# Fitting a helical minibinder to a Cu-Zn superoxide dismutase

The target, superoxide dismutase [Cu-Zn] from Hyphomicrobiales: MIRHALLCTAALIGFVTAAPAAEMAKAALKNADGKQVGHANLTQGSTGVTISLELTGVPPGEHAFHIHETGKCEPPFTSAGGHFNPEGHKHGKMSDGGQHAGDMDNVTVPADGKLQKLVINNKVTLDKGKPNSLFKDGGTALVIHAGPDDYKSDPAGNAGGRIACGVIEP

The starting binder, 83 residues long: NKFLAILETIIISKGSPSIIKIALKEAKEELKEAAKKAKKKDKKAKKRYLLYKAAYNSAKLISKYNKDYDTLNSYIKLLKKLV

Modelled complex:
Amino acid sequence: MIRHALLCTAALIGFVTAAPAAEMAKAALKNADGKQVGHANLTQGSTGVTISLELTGVPPGEHAFHIHETGKCEPPFTSAGGHFNPEGHKHGKMSDGGQHAGDMDNVTVPADGKLQKLVINNKVTLDKGKPNSLFKDGGTALVIHAGPDDYKSDPAGNAGGRIACGVIEP
Amino acid sequence: NKFLAILETIIISKGSPSIIKIALKEAKEELKEAAKKAKKKDKKAKKRYLLYKAAYNSAKLISKYNKDYDTLNSYIKLLKKLV
């Protein structure tokens, strides 16, 4: 008399993860010396991503502000790669056929060195399931350049060196 | 629409006073631009200005009291219909 039927192992109920749409991200902006010179909060809106940018350690003047295609910020920040460009566009809003998804308007740091600004980017998303996601494999980074973007010259708007970088994190 | 993105940022950034402060400053600048356009007797521009003004006043109350997010959400829904 065999008293035990083989107990059905509990069915592997597949873990149903509703991956939450990321509503927010952040980046700590550091200069080449490793000093934090700013902070960004990114929020997912209905039509794009809004970047709340706070700078305290960037020289006064006009600076290019871009999203780069690699989530690495090793001085002098060539590790961040080129501009985030999932659609294969040329640089700058004045170029034919559009711009890199990572291309944004210049920011102007006031004489007191403190900037607080919203930057809206309607060409990117925090949704991992999209080609234009800031959370794609390899990640993305925010970069501030020494000079202004001219909005036209490939590949980087003639903006000069990269003076601050922050990896975009959940 | 820049104003809509700003209002959504306020909703999503609940409990983050520094982000809401920046967003309110930017919203005030957009309201000023909407007021300039409303002076030109464009009926659509006047309707937009009145809705921006109402939404901005709701957002200020959120910043001060951390309440009444439903009212701001209602204005966001109306703005989506206009744009």
């Amino acid at each position: 008399m065999i008293r035990h039927a083989l107990l059905c192992t509990a069915a592997l109920i597949g873990f149903v993860t509703a991956a939450p749409a990321a509503e927010m991200a952040k980046a700590a902006l550091k200069n080449a010396d490793g000093k934090q010179v700013g902070h960004a909060n990114l929020t997912q809106g209905s039509t794009g991503v809004t970047i709340s940018l706070e700078l305290t350690g960037v020289p006064p003047g006009e600076h290019a502000f871009h999203i780069h295609e690699t989530g690495k910020c090793e001085p002098p920040f060539t590790s961040a790669g080129g501009h985030f460009n999932p659609e294969g566009h040329k640089h700058g809003k004045m170029s034919d056929g559009g711009q890199h998804a990572g291309d944004m308007d210049n920011v102007t740091v006031p004489a007191d060195g403190k900037l607080q600004k919203l930057v809206i980017n309607n060409k990117v998303t925090l949704d991992k399931g999209k080609p234009n996601s800031l959370f794609k494999d390899g990640g993305t980074a925010l970069v501030i350049h020494a000079g202004p973007d001219d909005y036209k010259s490939d590949p980087a708007g003639n903006a000069g060196g990269r003076i601050a970088c922050g990896v975009i994190e959940p | 629409n820049k104003f809509l993105a700003i209002l959504e940022t306020i909703i999503i950034s609940k409990g983050s006073p520094s982000i809401i402060k920046i967003a309110l400053k930017e919203a005030k600048e957009e309201l000023k631009e909407a007021a300039k356009k409303a002076k030109k007797k464009d009926k659509k521009a006047k309707k937009r200005y009145l809705l921006y003004k109402a939404a901005y006043n709701s957002a200020k109350l959120i910043s001060k009291y951390n309440k009444d997010y439903d009212t701001l959400n209602s204005y966001i829904k109306l703005l989506k219909k206009l744009v």

The site spans target strands carrying Met24, Asn41, Thr43, Ser52, Glu54 and the stretch from Gln116 to Ile120, plus the Gly45–Gly48 loop. The binder meets it with helices 1 and 2. Every structure and outcome here is a computer prediction, not a laboratory measurement. Each variant is built from and compared with the reference, the best design so far.

## Helices 1 and 2 on the target surface

Q: How do p.Glu8His and p.Ile22Asn affect the starting design?

A: They are predicted to weaken binding greatly, leaving no reliable pose. In the reference, binder Glu8 hydrogen-bonds to target Ser46, while binder Ile22 rests against target Glu54, Gln116, Lys117 and Leu118. Polar asparagine plausibly fits that patch poorly, but either substitution could be responsible.

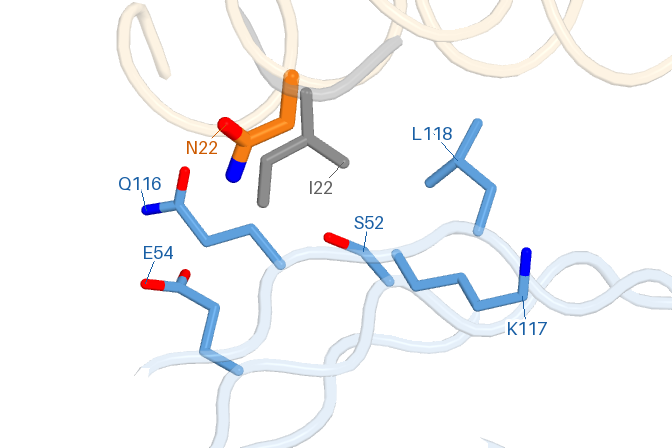
Binder p.Ile22Asn, overlaid on the earlier pose, with the old side chain gray, the new one orange and target residues, including Glu54 and Leu118, blue. The close-ups each come from a single predicted structure, whose polar contacts are dashed; the text counts only contacts that most of the models share.

Q: What about p.Ile19Met with p.Ile22Val?

A: Predicted binding is far weaker, and placement is uncertain. Both stay nonpolar, but methionine is longer than the isoleucine touching target Asn41, and valine is a carbon short. Shape may matter as well as hydrophobicity.

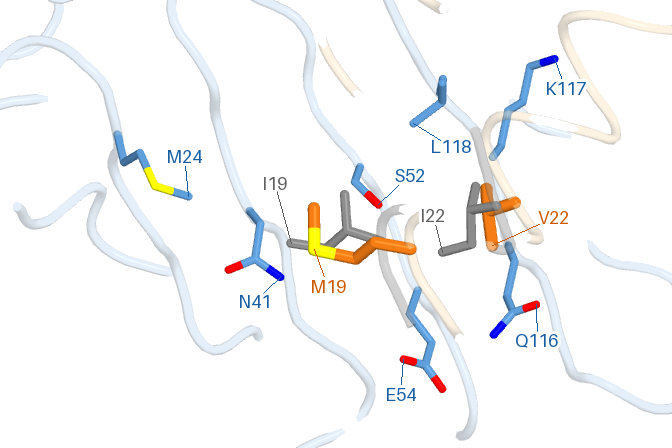
Binder p.Ile19Met and p.Ile22Val near target Asn41, Ser52 and Leu118.

Q: And p.Ile12Glu with p.Lys80His?

A: This pair is predicted to weaken binding severely, with no dependable pose. Binder Lys80 only grazes target Ser46, whereas binder Ile12 covers target Met24 and Thr43. Putting a charge on that partly nonpolar surface is the likelier cause.

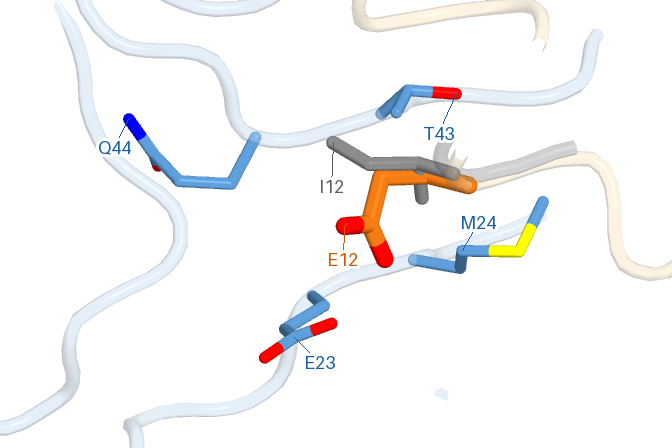
Binder p.Ile12Glu near target Glu23, Met24 and Thr43.

Q: How do p.Glu8Ile and p.Ile22Ala fare?

A: Modelled binding falls sharply, and no convincing complex emerges. Isoleucine's side chain cannot hydrogen-bond to target Ser46, and alanine offers little of Ile22's packing surface. Their costs cannot be separated.

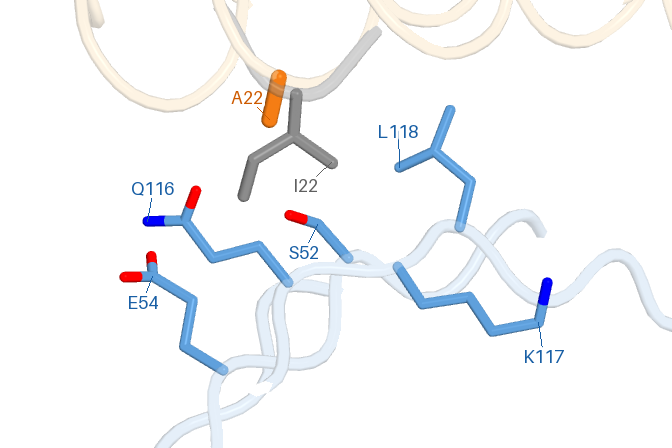
Binder p.Ile22Ala, overlaid on the earlier pose, near target Glu54, Gln116 and Leu118.

## The Gly45 loop and neighboring strands

Q: What follows from p.Ala5Leu and p.Asn57Tyr?

A: The variant is predicted to strengthen binding and becomes the reference. Binder Ala5 touches target Ile120; Leu5 instead lies against target Gly45, Thr47 and Gly48, while binder Ile6 picks up Ile120. Binder Glu26 loses a hydrogen bond to the target Leu118 backbone. Glycines leave room for a larger neighbor, which may favor leucine. Neither residue at binder position 57 steadily touches the target, though an indirect contribution is possible.

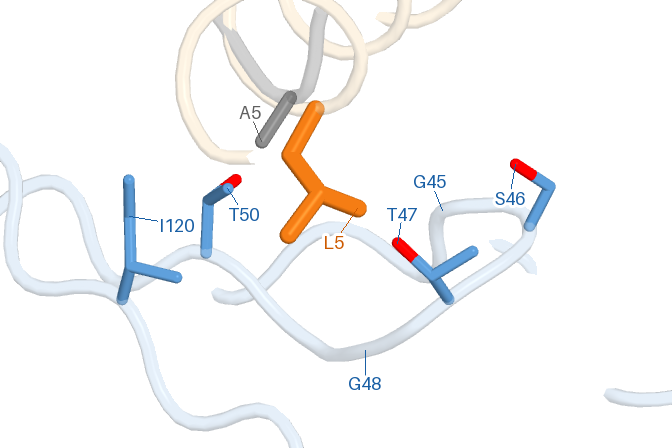
Binder p.Ala5Leu near target Gly45, Thr47, Gly48 and Ile120.

Q: What happens on adding p.Ser13Asn and p.Ile19Val?

A: Together they are predicted to strengthen binding, so the reference now carries all of p.Ala5Leu, p.Asn57Tyr, p.Ser13Asn and p.Ile19Val. Binder Ser13 only brushes target Thr43, but the longer Asn13 hydrogen-bonds to it. Binder Val19 keeps isoleucine's packing against target Asn41 and Ser52. The new bond is a plausible, unisolated explanation.

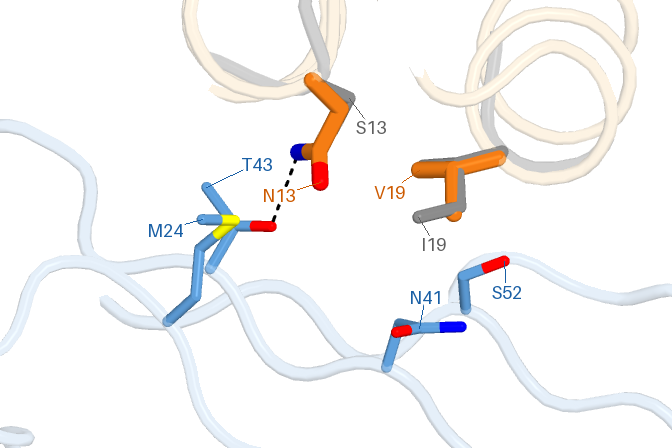
Binder p.Ser13Asn and p.Ile19Val near target Asn41, Thr43 and Ser52.

## Helix 2 and the preceding loop

Q: Where do p.Ile22Glu and p.Glu26Phe lead?

A: They are predicted to weaken binding greatly. Binder Glu22 retains only target Gln116 among isoleucine's partners, and target Glu54 may repel it. Binder Phe26 still touches target Leu118 but cannot make Glu26's salt bridge to target Lys117. Binder Ile6 also leaves Leu118.

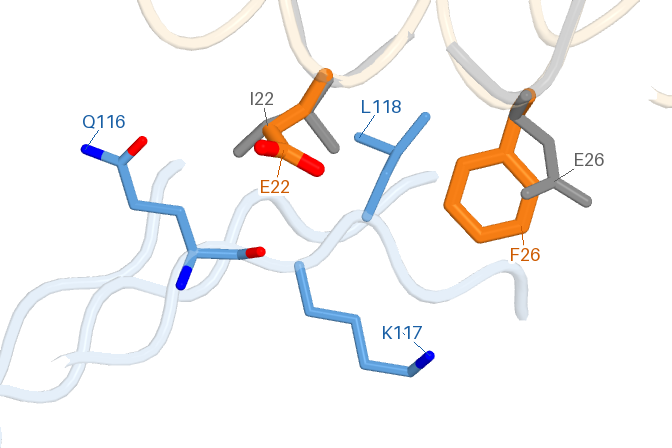
Binder p.Ile22Glu and p.Glu26Phe near target Gln116, Lys117 and Leu118, with the old binder overlaid on the new pose.

Q: What do p.Ser16Asn and p.Glu26Gln do?

A: Predicted binding is essentially unchanged, and the reference stays. Binder Asn16 just reaches target Asn41, where serine has no steady contact. Binder Gln26 keeps its packing on target Leu118, although the salt bridge and binder Ile6's contact with Leu118 disappear. Neither seems indispensable.

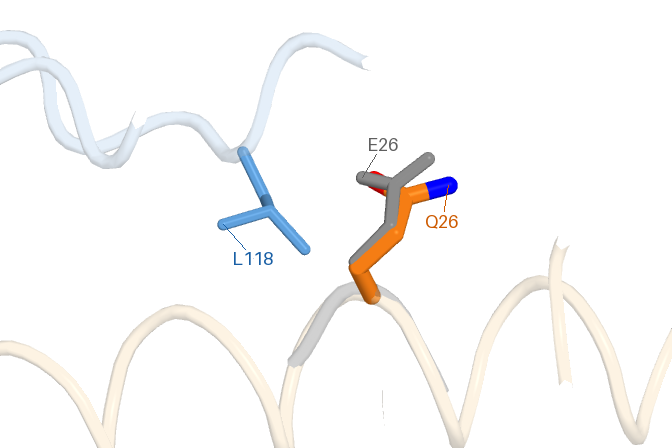
Binder p.Glu26Gln beside target Leu118, with the old binder overlaid on the new pose.

Q: What if p.Ser16Asn comes with p.Lys37Glu instead?

A: Modelled binding holds about level, so neither is kept. Binder Asn16 again skims target Asn41, and binder position 37 has no lasting target contact with either charge. Both appear peripheral.

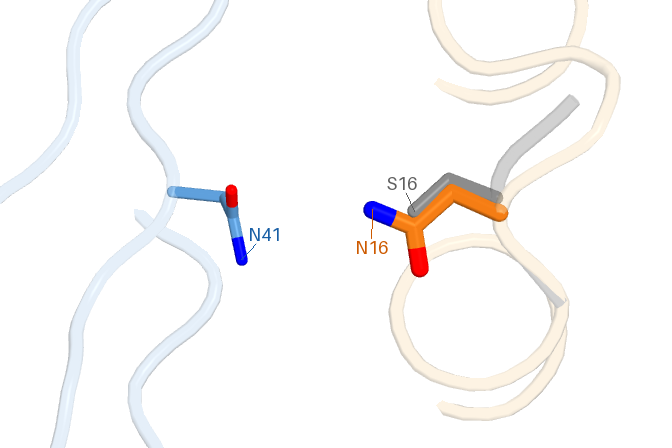
Binder p.Ser16Asn beside target Asn41.

## Helix 1 and the outlying helix 4

Q: How does the design respond to p.Leu5Glu and p.Glu8Asp?

A: The pair is predicted to weaken binding markedly. Binder Glu5 trades leucine's packing for hydrogen bonds to target Ser46 and Thr47, while the shorter Asp8 loses Glu8's bonds to Ser46. The pose shifts: binder Thr9 loses its hydrogen bond to target Thr50, and binder Glu26 exchanges its salt bridge for a bond to the target Leu118 backbone. New hydrogen bonds need not repay a disturbed fit.

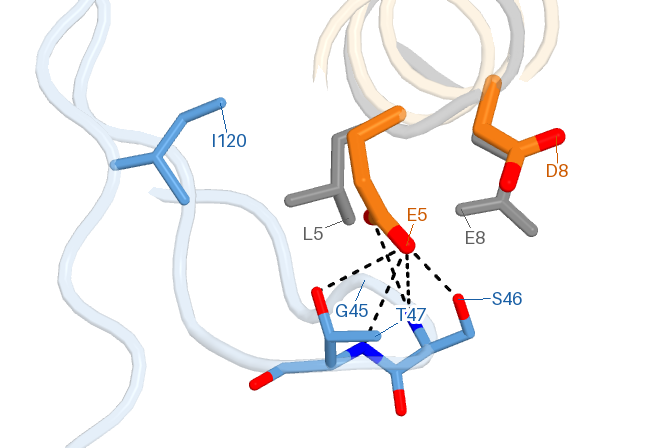
Binder p.Leu5Glu and p.Glu8Asp near target Gly45, Ser46 and Thr47, with the old binder overlaid on the new pose.

Q: What comes of p.Ser74Lys and p.Leu79Ala?

A: They are predicted to weaken binding. Neither helix 4 position steadily touches the target, before or after. The Glu26 salt bridge and binder Ile6's contact with target Leu118 vanish, but those losses were tolerated earlier, so contacts do not explain this result.

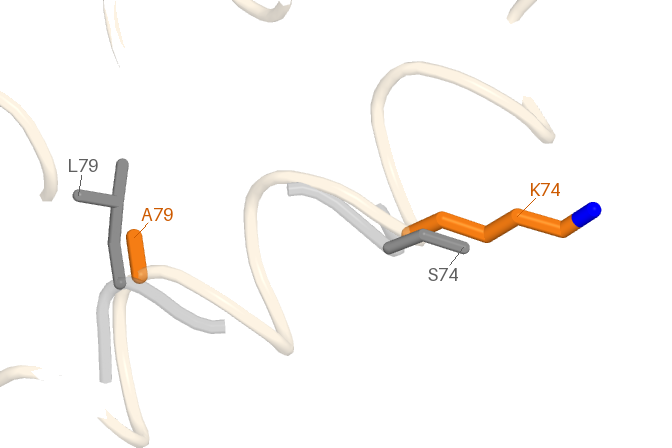
Binder p.Ser74Lys and p.Leu79Ala, with no target residue close enough to draw.

## Across the strands and loop

Q: What is the effect of p.Ile22Arg with p.Ala23Leu?

A: Computed binding is much weaker, with no trustworthy pose. Long, charged arginine replaces the compact binder Ile22, and leucine adds bulk where binder Ala23 grazes target Leu118. Crowding is one possible cause.

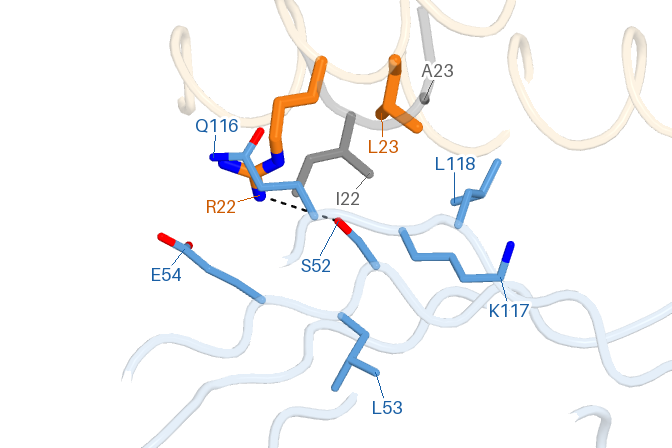
Binder p.Ile22Arg and p.Ala23Leu near target Ser52, Glu54, Lys117 and Leu118.

Q: How about p.Ala23Ile with p.Glu26Asp?

A: This variant is predicted to weaken binding substantially. Binder Ile23 makes only glancing contact with target Ser52 and Leu118, and binder Val19 loses Ser52. Binder Asp26 touches Leu118 but forms no salt bridge. Since Gln26 manages without one, bulk at 23 or shortening at 26 may matter more.

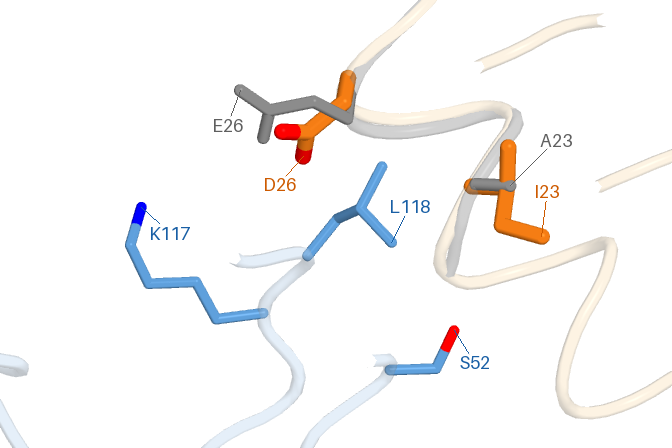
Binder p.Ala23Ile and p.Glu26Asp near target Ser52, Lys117 and Leu118.

Q: What results from p.Asn13Leu and p.Ser18Ala?

A: Predicted binding drops steeply. Binder Leu13 packs against target Thr43 in place of hydrogen-bonding, while binder position 18 still only brushes target Glu54. Binder Thr9 gains a bond to Thr43 and binder Leu5 reaches target Ile120, but helix 2 loses its salt bridge and its packing on target Asn41 and Glu54. Asn13 may help seat both helices.

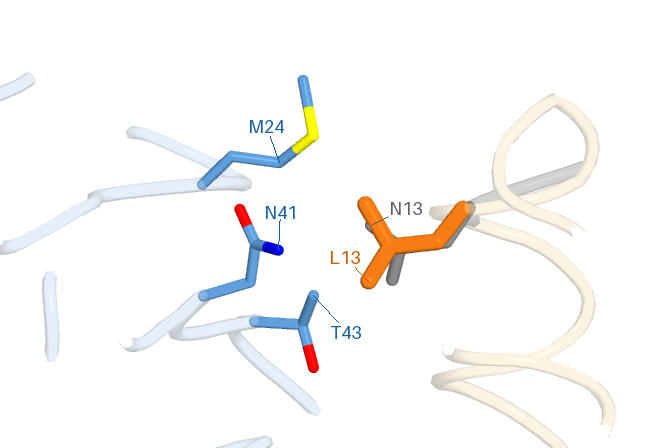
Binder p.Asn13Leu near target Met24, Asn41 and Thr43.

Q: How do p.Leu5Arg and p.Glu8Arg perform?

A: They are predicted to weaken binding drastically, and the pose becomes uncertain. Two bulky cations replace the binder's Leu5 packing and Glu8 hydrogen-bond acceptor, plausibly a poor match for the small residues of the target loop.

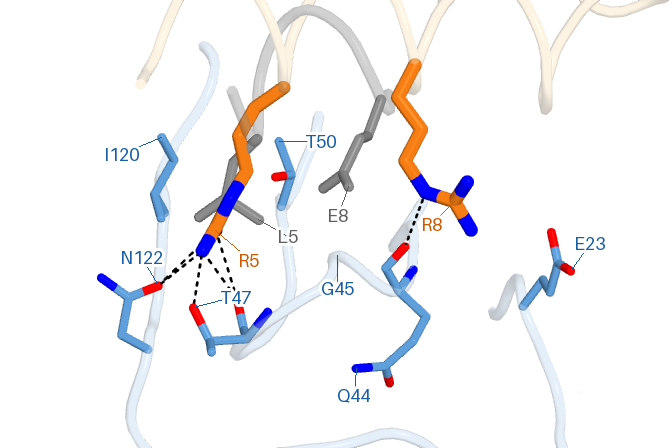
Binder p.Leu5Arg and p.Glu8Arg near target Gly45, Thr47 and Ile120.

Q: And p.Asn13Ser with p.Glu26Leu?

A: Modelled binding is far weaker. Binder Ser13 loses the bond to target Thr43, and binder Leu26 keeps target Leu118 without the salt bridge. Binder Ile6 leaves Leu118, and binder Val19 leaves target Asn41 and Ser52. Either substitution might unsettle this packing.

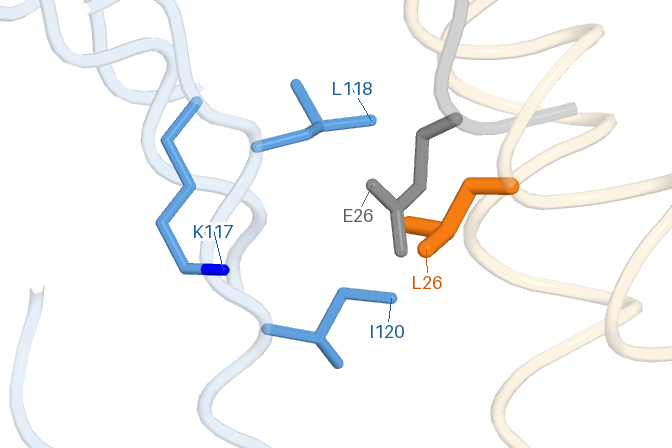
Binder p.Glu26Leu near target Lys117, Leu118 and Ile120.

## The whole interface

The best design carries p.Ala5Leu, p.Ser13Asn, p.Ile19Val and p.Asn57Tyr. It has a confidently modelled interface and is predicted to bind far more strongly than the start.

Its sequence: NKFLLILETIIINKGSPSVIKIALKEAKEELKEAAKKAKKKDKKAKKRYLLYKAAYYSAKLISKYNKDYDTLNSYIKLLKKLV

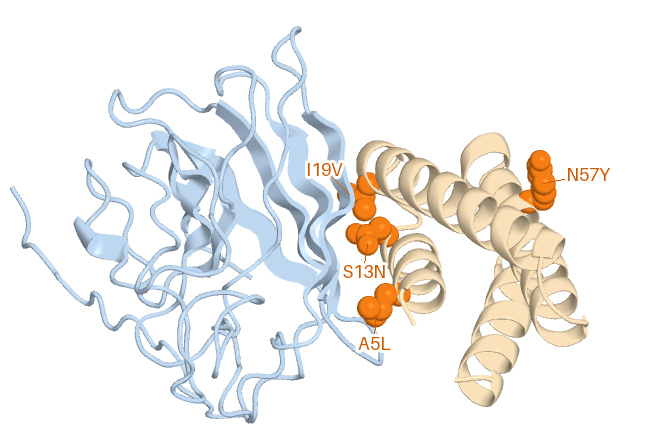
The final complex, with the target pale blue, the binder pale orange and side chains that differ from the start as orange spheres.

Because substitutions come in pairs, preferences at single positions are inferences. On binder helix 1, the predictions favor Leu5 against the target's Gly45–Gly48 loop, Glu8 hydrogen-bonding to target Ser46, nonpolar Ile12 over target Met24, and Asn13 hydrogen-bonding to target Thr43. Binder Lys2, Ile6 and Thr9 add contacts with target Ile120, Leu118 and Thr50, respectively.

On helix 2, they favor a compact branched residue at 19 against target Asn41 and Ser52, isoleucine at 22 against target Glu54 and Gln116–Leu118, and small alanine at 23. Position 26 appears to suit a long polar side chain, glutamate or glutamine, beside target Leu118.

The predictions argue against charge at binder positions 5 and 12, bulk at 23, short or nonpolar residues at 26, and the tested replacements of Glu8, Asn13 and Ile22.